# Substitutions in an antibody Fv directed at SdhE

The target was the FAD assembly factor SdhE from Alphaproteobacteria.

Target sequence: MDTRRRKLKFRAWRRGFREMDLLMGSFADQYLDTYDAAQLDQFEALLDLPDWEVFAWLVGQNEVPEDDRSMVLDQLIAFKYAAQAG

Starting Fv, numbered sequentially along each chain: VH: EVQLVQSGAEVKKPGESLKISCKGSGYTFTDYFIGWVRQMPGKGLEWMGDISPDSGDAYYSEKFKVQVTISADKSISTAYLQWSSLKASDTAMYYCARAAEDSPHILAYWGQGTLVTVSS VL: DIVMTQTPLSLSVTPGQPASISCRSSQSLQLFLFGTYLHWYLQKPGQSPQLLIYEVSNRFEGVPDRFSGSGSGTDFTLKISRVEAEDVGVYYCMQNAQDPITFGQGTKVEIK

Predicted structure:
Amino acid sequence: MDTRRRKLKFRAWRRGFREMDLLMGSFADQYLDTYDAAQLDQFEALLDLPDWEVFAWLVGQNEVPEDDRSMVLDQLIAFKYAAQAG
Amino acid sequence: EVQLVQSGAEVKKPGESLKISCKGSGYTFTDYFIGWVRQMPGKGLEWMGDISPDSGDAYYSEKFKVQVTISADKSISTAYLQWSSLKASDTAMYYCARAAEDSPHILAYWGQGTLVTVSS
Amino acid sequence: DIVMTQTPLSLSVTPGQPASISCRSSQSLQLFLFGTYLHWYLQKPGQSPQLLIYEVSNRFEGVPDRFSGSGSGTDFTLKISRVEAEDVGVYYCMQNAQDPITFGQGTKVEIK
């Protein structure tokens, strides 16, 4: 596991509110080791967005803008319901 | 068994530096955050921050952000809490704690504490 | 920061009698997609804190069933059905729903 993935996992787990920590951190633990460089770029872009905006997409309060759609975001949306077991 | 063993008690003077340690055993050290908690004499518990030993990155409570440095050396399964210049108000018990396995950020396993006394 | 307020701050109990400790948070600890992130700790005299109850009502391993937790939103209660001498110490509620993690002021429980 390289330094980039380790730092992205840290960022995913330290969002500042626990709900997003649980969603982003659990997702990162499961998927980041399987991602190529382009997928890591997509994940990092999600971490750079405001958490309230991403959260609103994940819970279906807002439609995802076309410019923000990505394979990684689609996987994250699908993942959130599995994470609810916690 | 999960164990966190902390370094021994310290008696220091204002202005001196100090680094105390917390050694984890009985688990994979890099899999869990290590948090630090302060307890001033006769007072309650205050969370200071935590560290990912895997990435080496630390997150701090705003109150402690400029007062201490949290670090880790994963090659020896040890986390550290460090002051560059101690103040008398740093006199307290300091605990390290590891998260629970299935409930992240819950401080489930605690070290025995390190008493730090700073007096002139 | 989420402020955690415990009542009472001190409690003197006859052995075998029940005890109840309240904890109130300045904002809801209930997550939208997950549970409620309120926990209870006991610090016995001269010892490190130990986890008793996590996520409102789940007893941590090894914790006797005379300890129970309840509550929701901002109001929580720890109950000890029959206080024993080994239960003396300071009880703290803690939230990790939002950084920074914060603790209540503590409730000292003594035997009278």

All structures and binding effects described here were computed predictions, not laboratory measurements.

## 1. VL D99→F

VL D99 in CDR-L3, which formed salt bridges with target R14 and R18 and a backbone hydrogen bond with G16, became phenylalanine. Against the baseline, initially the starting Fv, this substitution was predicted to lose heavily on binding. No reliable complex emerged, probably because an aromatic ring could not replace the charge pairing with the arginines.

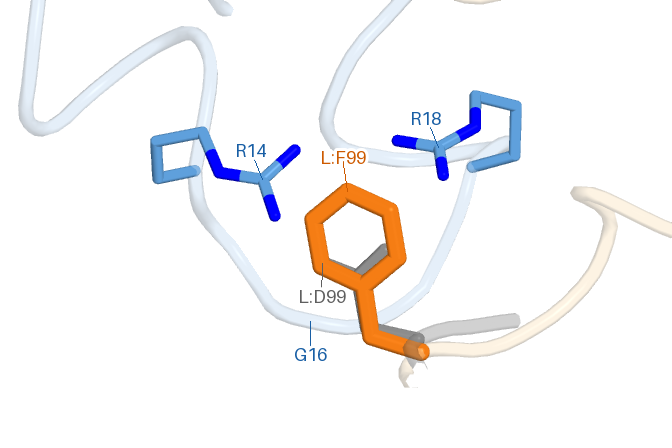
VL D99→F overlaid on the earlier pose near target R14, G16 and R18, with the old side chain gray, the new one orange and target residues blue. Only one of the repeated predictions is pictured each time, with dashes for its possible hydrogen bonds; the text follows the consensus of the predictions, so the two can differ.

## 2. VH S52→I and VL F34→Y

This design replaced VH S52 in CDR-H2, which lay against target F10, and VL F34 in CDR-L1, which contacted target E19, L22 and L23. Predicted binding worsened sharply. The Fv could not be placed with confidence. Crowding at F10 or a hydroxyl beside the leucines might have been responsible, but neither substitution was isolated.

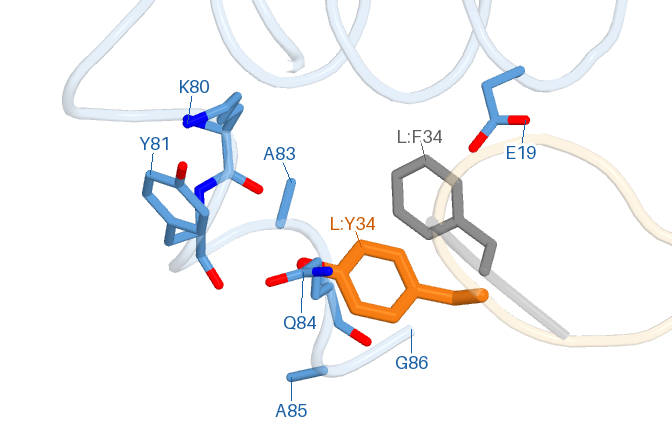
VL F34→Y overlaid on the earlier pose, with target E19, K80, Y81 and Q84.

## 3. VH D54→Y

Tyrosine replaced VH D54, a CDR-H2 residue resting against target R6. The variant's modelled grip was far looser than before. Its binding position was uncertain, but removing a negative charge beside an arginine was a plausible cause.

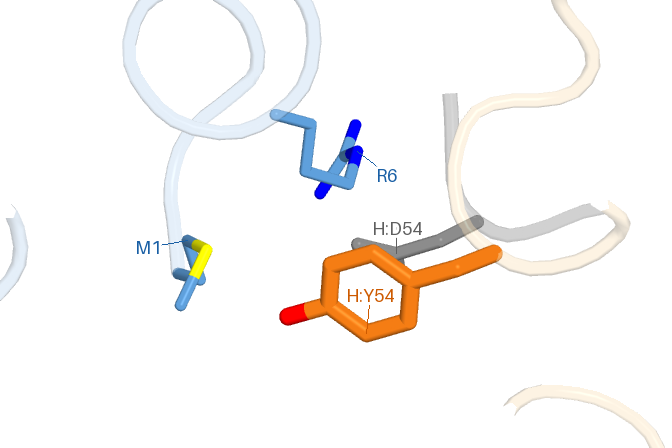
VH D54→Y with target M1 and R6.

## 4. VH Y59→R

VH Y59 in CDR-H2, which leaned on target R14, was changed to arginine. In predicted binding, this was a large step backward from the baseline. No dependable arrangement was found. The substitution probably traded a useful aromatic surface for repulsion between positive charges.

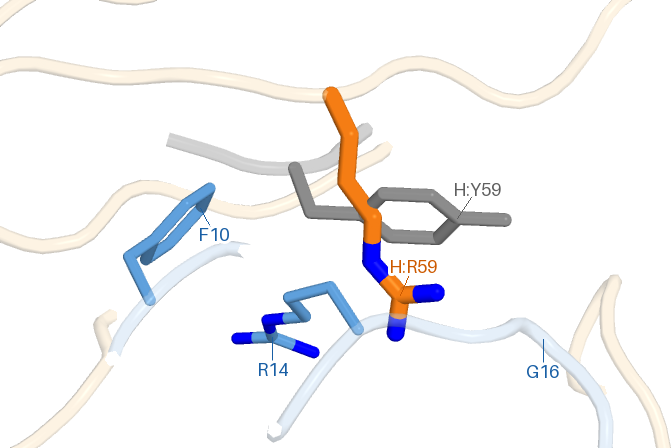
VH Y59→R with target F10, R14 and G16.

## 5. VH D54→Q

VH D54, the neighbour of target R6, next became glutamine. Against the baseline, the design was expected to lose by a wide margin. Its contacts could not be assigned reliably. Glutamine and tyrosine differ in shape but are both neutral, which pointed to the missing charge.

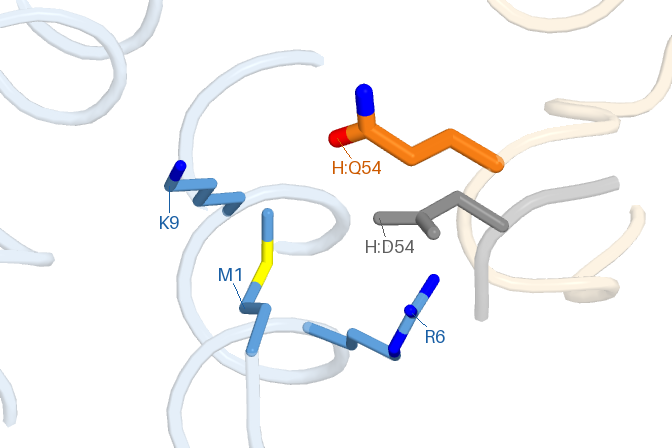
VH D54→Q with target M1, R6 and K9.

## 6. VH F33→M

Methionine replaced VH F33 in CDR-H1, whose ring touched target F10 and R14. Predicted binding held about steady, and the baseline was kept. Methionine reached the same residues, while VH S55 gained contact with target K7. A flexible hydrophobic chain apparently served about as well as the ring.

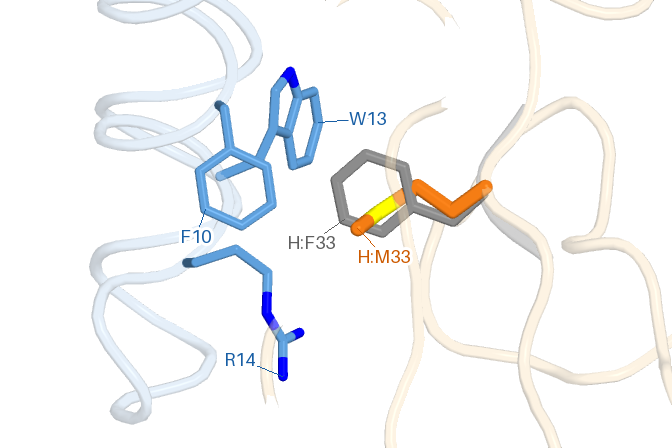
VH F33→M with target F10, W13 and R14.

## 7. VH D54→E

VH D54, beside target R6, was lengthened to glutamate. The computed grip was looser than the baseline's. VH E54 touched target M1 as well as R6, but VH F33 lost contact with target F10. The penalty was smaller than with the neutral replacements, suggesting that both the charge and the short reach of aspartate mattered.

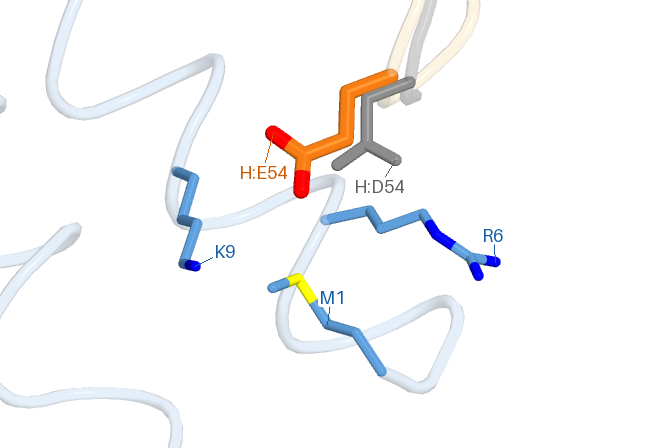
VH D54→E with target M1, R6 and K9.

## 8. VH D57→L and VL F34→L

Leucine replaced both VH D57 in CDR-H2, which formed a salt bridge with target K7 and touched F10, and VL F34, which covered target E19, L22 and L23. For predicted binding, the pair was a major setback.

VH L57 still touched target F10 but lost the salt bridge. VL L34 contacted target E19 and hydrogen-bonded to it through the backbone, but no longer reached L22 or L23. VH F33 also parted from target R14, and VL L33 from target L23. Lost charge pairing and reduced hydrophobic cover could each have contributed.

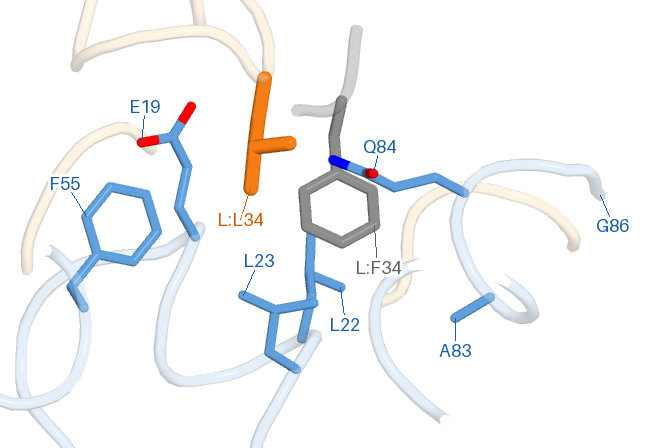
VL F34→L with target E19, L22, L23 and F55.

## 9. VH H105→L and VL D99→M

This design altered VH H105 in CDR-H3, which touched target R14 and R18 and hydrogen-bonded to R18, together with VL D99, the salt-bridge partner of those arginines. Against the baseline, it was predicted to lose badly. No trustworthy complex was obtained. The result resembled VL D99→F, so losing that carboxylate was a plausible cause, although this design could not separate the substitutions.

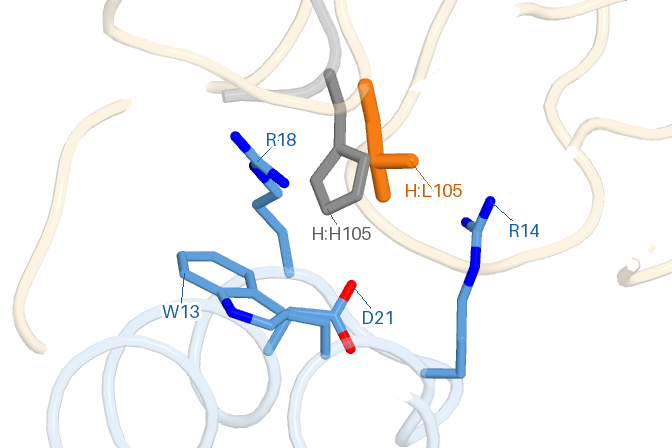
VH H105→L with target W13, R14, R18 and D21.

## 10. VH H105→D and VL Y37→L

Aspartate replaced VH H105 beside target R14 and R18, and leucine replaced VL Y37 in CDR-L1, which contacted target R18 and L22. Modelled binding was essentially unchanged, and neither substitution was retained.

VH D105 formed salt bridges with the arginines but sat near the like charge of target D21, while VL L37 touched only target R18. Backbone hydrogen bonds from VL A97 to target R18 and from VL D99 to target G16 disappeared. The gains and losses may have cancelled.

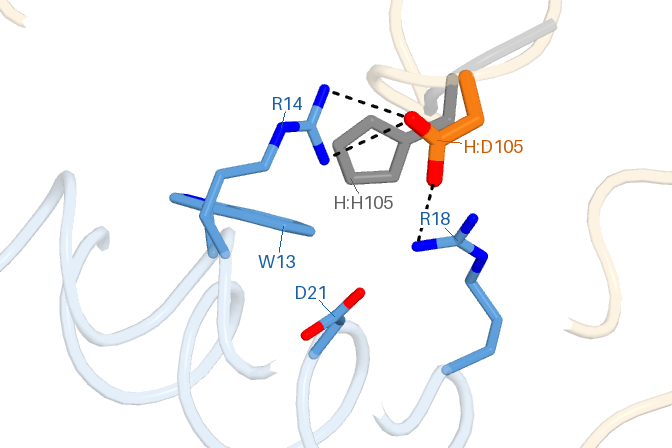
VH H105→D with target W13, R14, R18 and D21.

## 11. VH D57→Q and VL L33→H

Glutamine replaced VH D57, the partner of target K7 and F10. Histidine replaced VL L33 in CDR-L1, which contacted target E19, L23, F55, V59 and Q84 and bonded to E19 through its backbone. The predicted grip was much looser than before. The Fv found no convincing placement, possibly because the design both removed a salt bridge and put a polar ring on a largely hydrophobic patch.

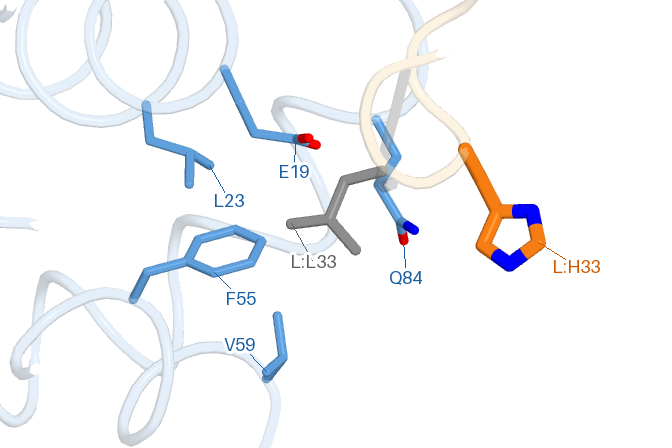
VL L33→H overlaid on the earlier pose, with target E19, L23, F55, V59 and Q84.

## 12. VH D50→N

VH D50 in CDR-H2, which formed a salt bridge with target R14, became asparagine. In computed binding, this was a step backward from the baseline. VH N50 only grazed the arginine. Since the side chains are similar in size, the loss probably reflected charge.

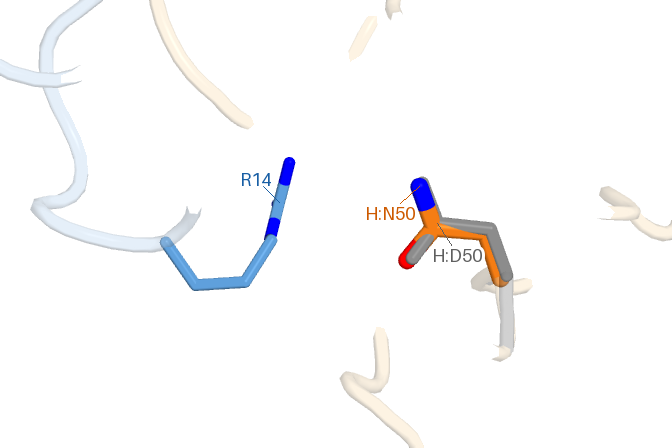
VH D50→N with target R14.

## 13. VL F32→I and VL L33→F

Adjacent CDR-L1 residues were changed: VL F32, which lay on target F55 and V59, and VL L33, which touched those residues plus E19, L23 and Q84. Against the baseline, the pair was predicted to win on binding, and it became the new baseline.

Both positions kept their backbone hydrogen bonds to target E19. VL I32 retained target F55 but released V59, while VL F33 preserved the leucine's contacts and added target K80. Redistributing hydrophobic bulk may have improved the loop's fit, although neither substitution could be credited alone.

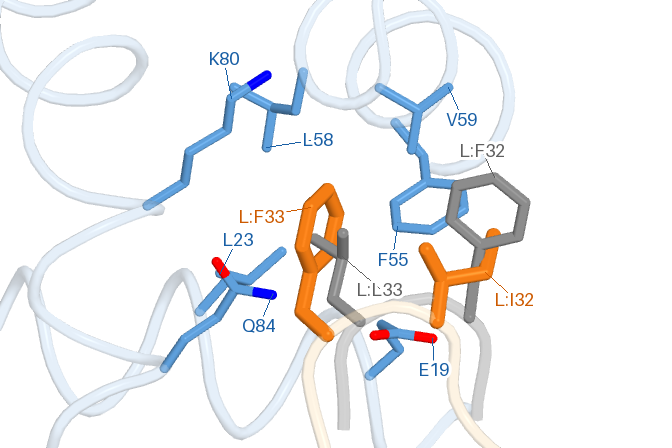
VL F32→I and L33→F with target E19, L23, F55, V59 and K80.

## 14. VL F33→K and VL N96→E

Lysine replaced the new VL F33 on the patch around target L23, F55 and V59. Glutamate replaced VL N96 in CDR-L3, whose backbone bonded to target R18. Predicted binding worsened.

VL E96 kept that bond and added a salt bridge to target R18, and VL F34 gained contact with target Y81. VL K33 kept its backbone bond to target E19 but packed against V59 alone. The lost hydrophobic contact probably outweighed the new charge pair.

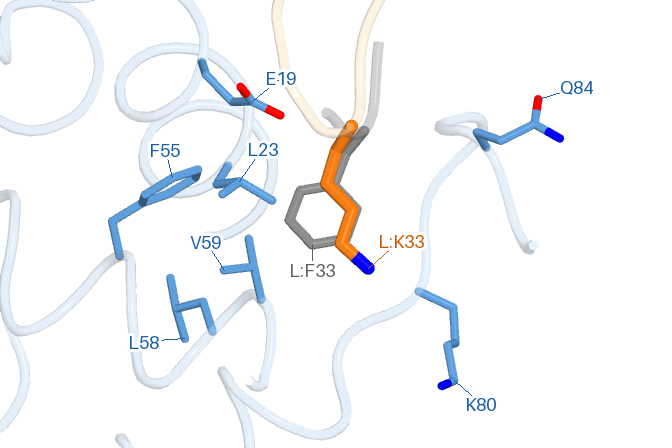
VL F33→K with target E19, L23, F55, V59 and K80.

## 15. VL L31→K

VL L31 in CDR-L1, which touched target R18 and E19, became lysine. The variant's expected grip was looser than the baseline's. VL K31 contacted only target E19, without forming a salt bridge, and VH H105 lost its hydrogen bond to target R18. VL F34 and Y37 gained interactions with target E19, but a positive charge near R18 may have cost more.

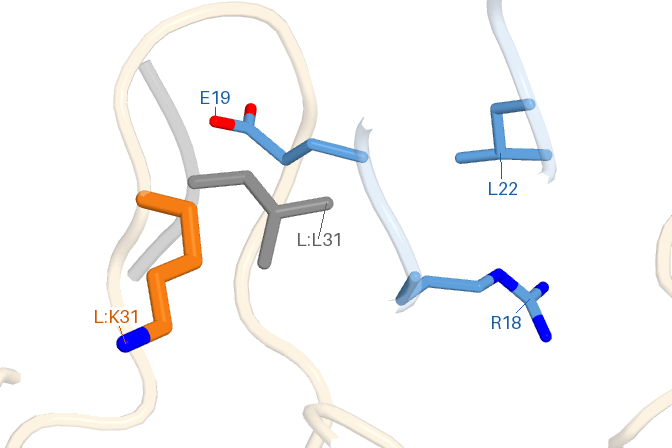
VL L31→K with target R18, E19 and L22.

## 16. VH H105→L

Leucine replaced VH H105, which in this baseline touched target R14, R18 and D21 and hydrogen-bonded to R18 and the W13 backbone. In predicted binding, this was an improvement over the baseline, and it was carried forward.

VH L105 rested against target R14 and R18 without hydrogen bonds, so the contacts did not readily explain the gain. Leucine may have suited the arginines' aliphatic stems. The result also implicated VL D99→M in design 9, although the baselines differed.

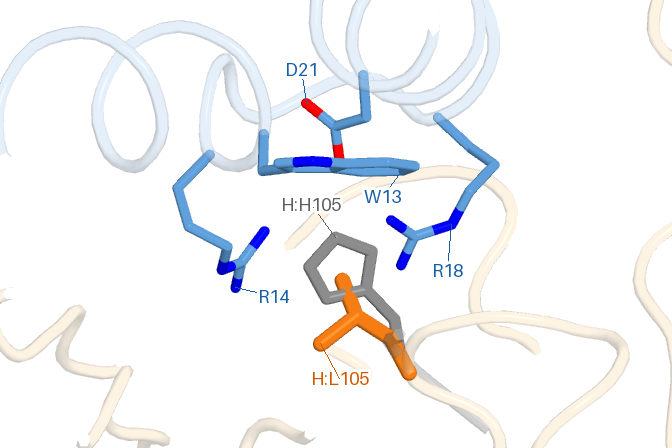
VH H105→L with target W13, R14, R18 and D21.

## 17. VL L31→G and VL F33→L

Glycine replaced VL L31 beside target R18 and E19. VL F33, which touched target E19, L23, F55, V59, K80 and Q84, reverted to leucine. Against the baseline, the pair was predicted to win, and both substitutions were kept.

VL G31 made only marginal contact with target E19, and VL L33 retained target E19, F55 and V59. Target E19 gained hydrogen bonds from the VL F34 backbone and from VL Y37, which also packed against it. Glycine's small size and flexibility may have let the loop close around the glutamate, but its effect was not isolated.

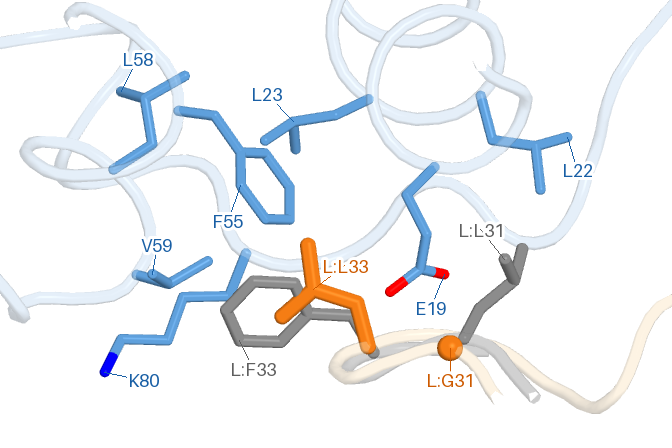
VL L31→G and F33→L with target E19, L22, L23, F55 and V59.

## Final design and target preferences

Design 17 was the best overall, with a confidently modelled interface and far better predicted binding than the starting Fv. Its net substitutions were VH H105→L, VL L31→G and VL F32→I.

Final sequence: VH: EVQLVQSGAEVKKPGESLKISCKGSGYTFTDYFIGWVRQMPGKGLEWMGDISPDSGDAYYSEKFKVQVTISADKSISTAYLQWSSLKASDTAMYYCARAAEDSPLILAYWGQGTLVTVSS VL: DIVMTQTPLSLSVTPGQPASISCRSSQSLQGILFGTYLHWYLQKPGQSPQLLIYEVSNRFEGVPDRFSGSGSGTDFTLKISRVEAEDVGVYYCMQNAQDPITFGQGTKVEIK

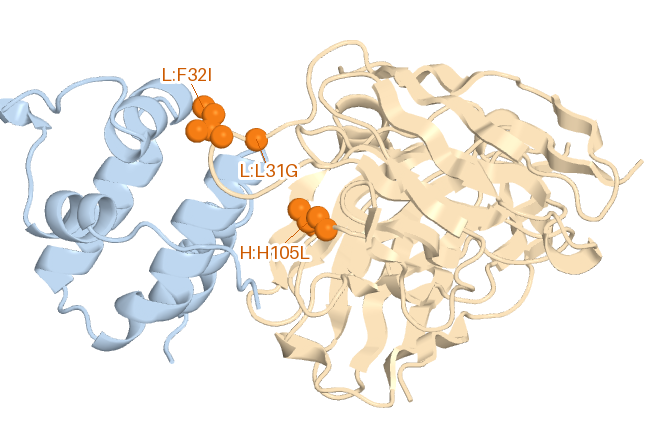
The final complex, with the target pale blue, the Fv pale orange and side chains that differ from the start as orange spheres.

The predictions favored acidic side chains opposite the target's basic residues: VL D99 at R14 and R18, VH D50 at R14, and VH D54 at R6, where the final complex showed a salt bridge. VH D57 at target K7 probably belonged with them, although it was changed only in pairs. Nearby packing came from aromatic VH Y59, phenylalanine or methionine at VH 33, and leucine at VH 105.

In CDR-L1, the predictions favored a loop that hydrogen-bonded to target E19 through the backbone of VL 32 to 34 and through VL Y37, with glycine at VL 31 in the best combination. Hydrophobic VL I32, L33 and F34 together covered target L22, L23, F55 and V59. The changes to avoid, on these predictions, were neutralizing the interface aspartates, lengthening VH D54, and placing positive charge at VH 59 or VL 31. Paired substitutions also argued, less firmly, against polar side chains at VL 33 and against replacing VL F34.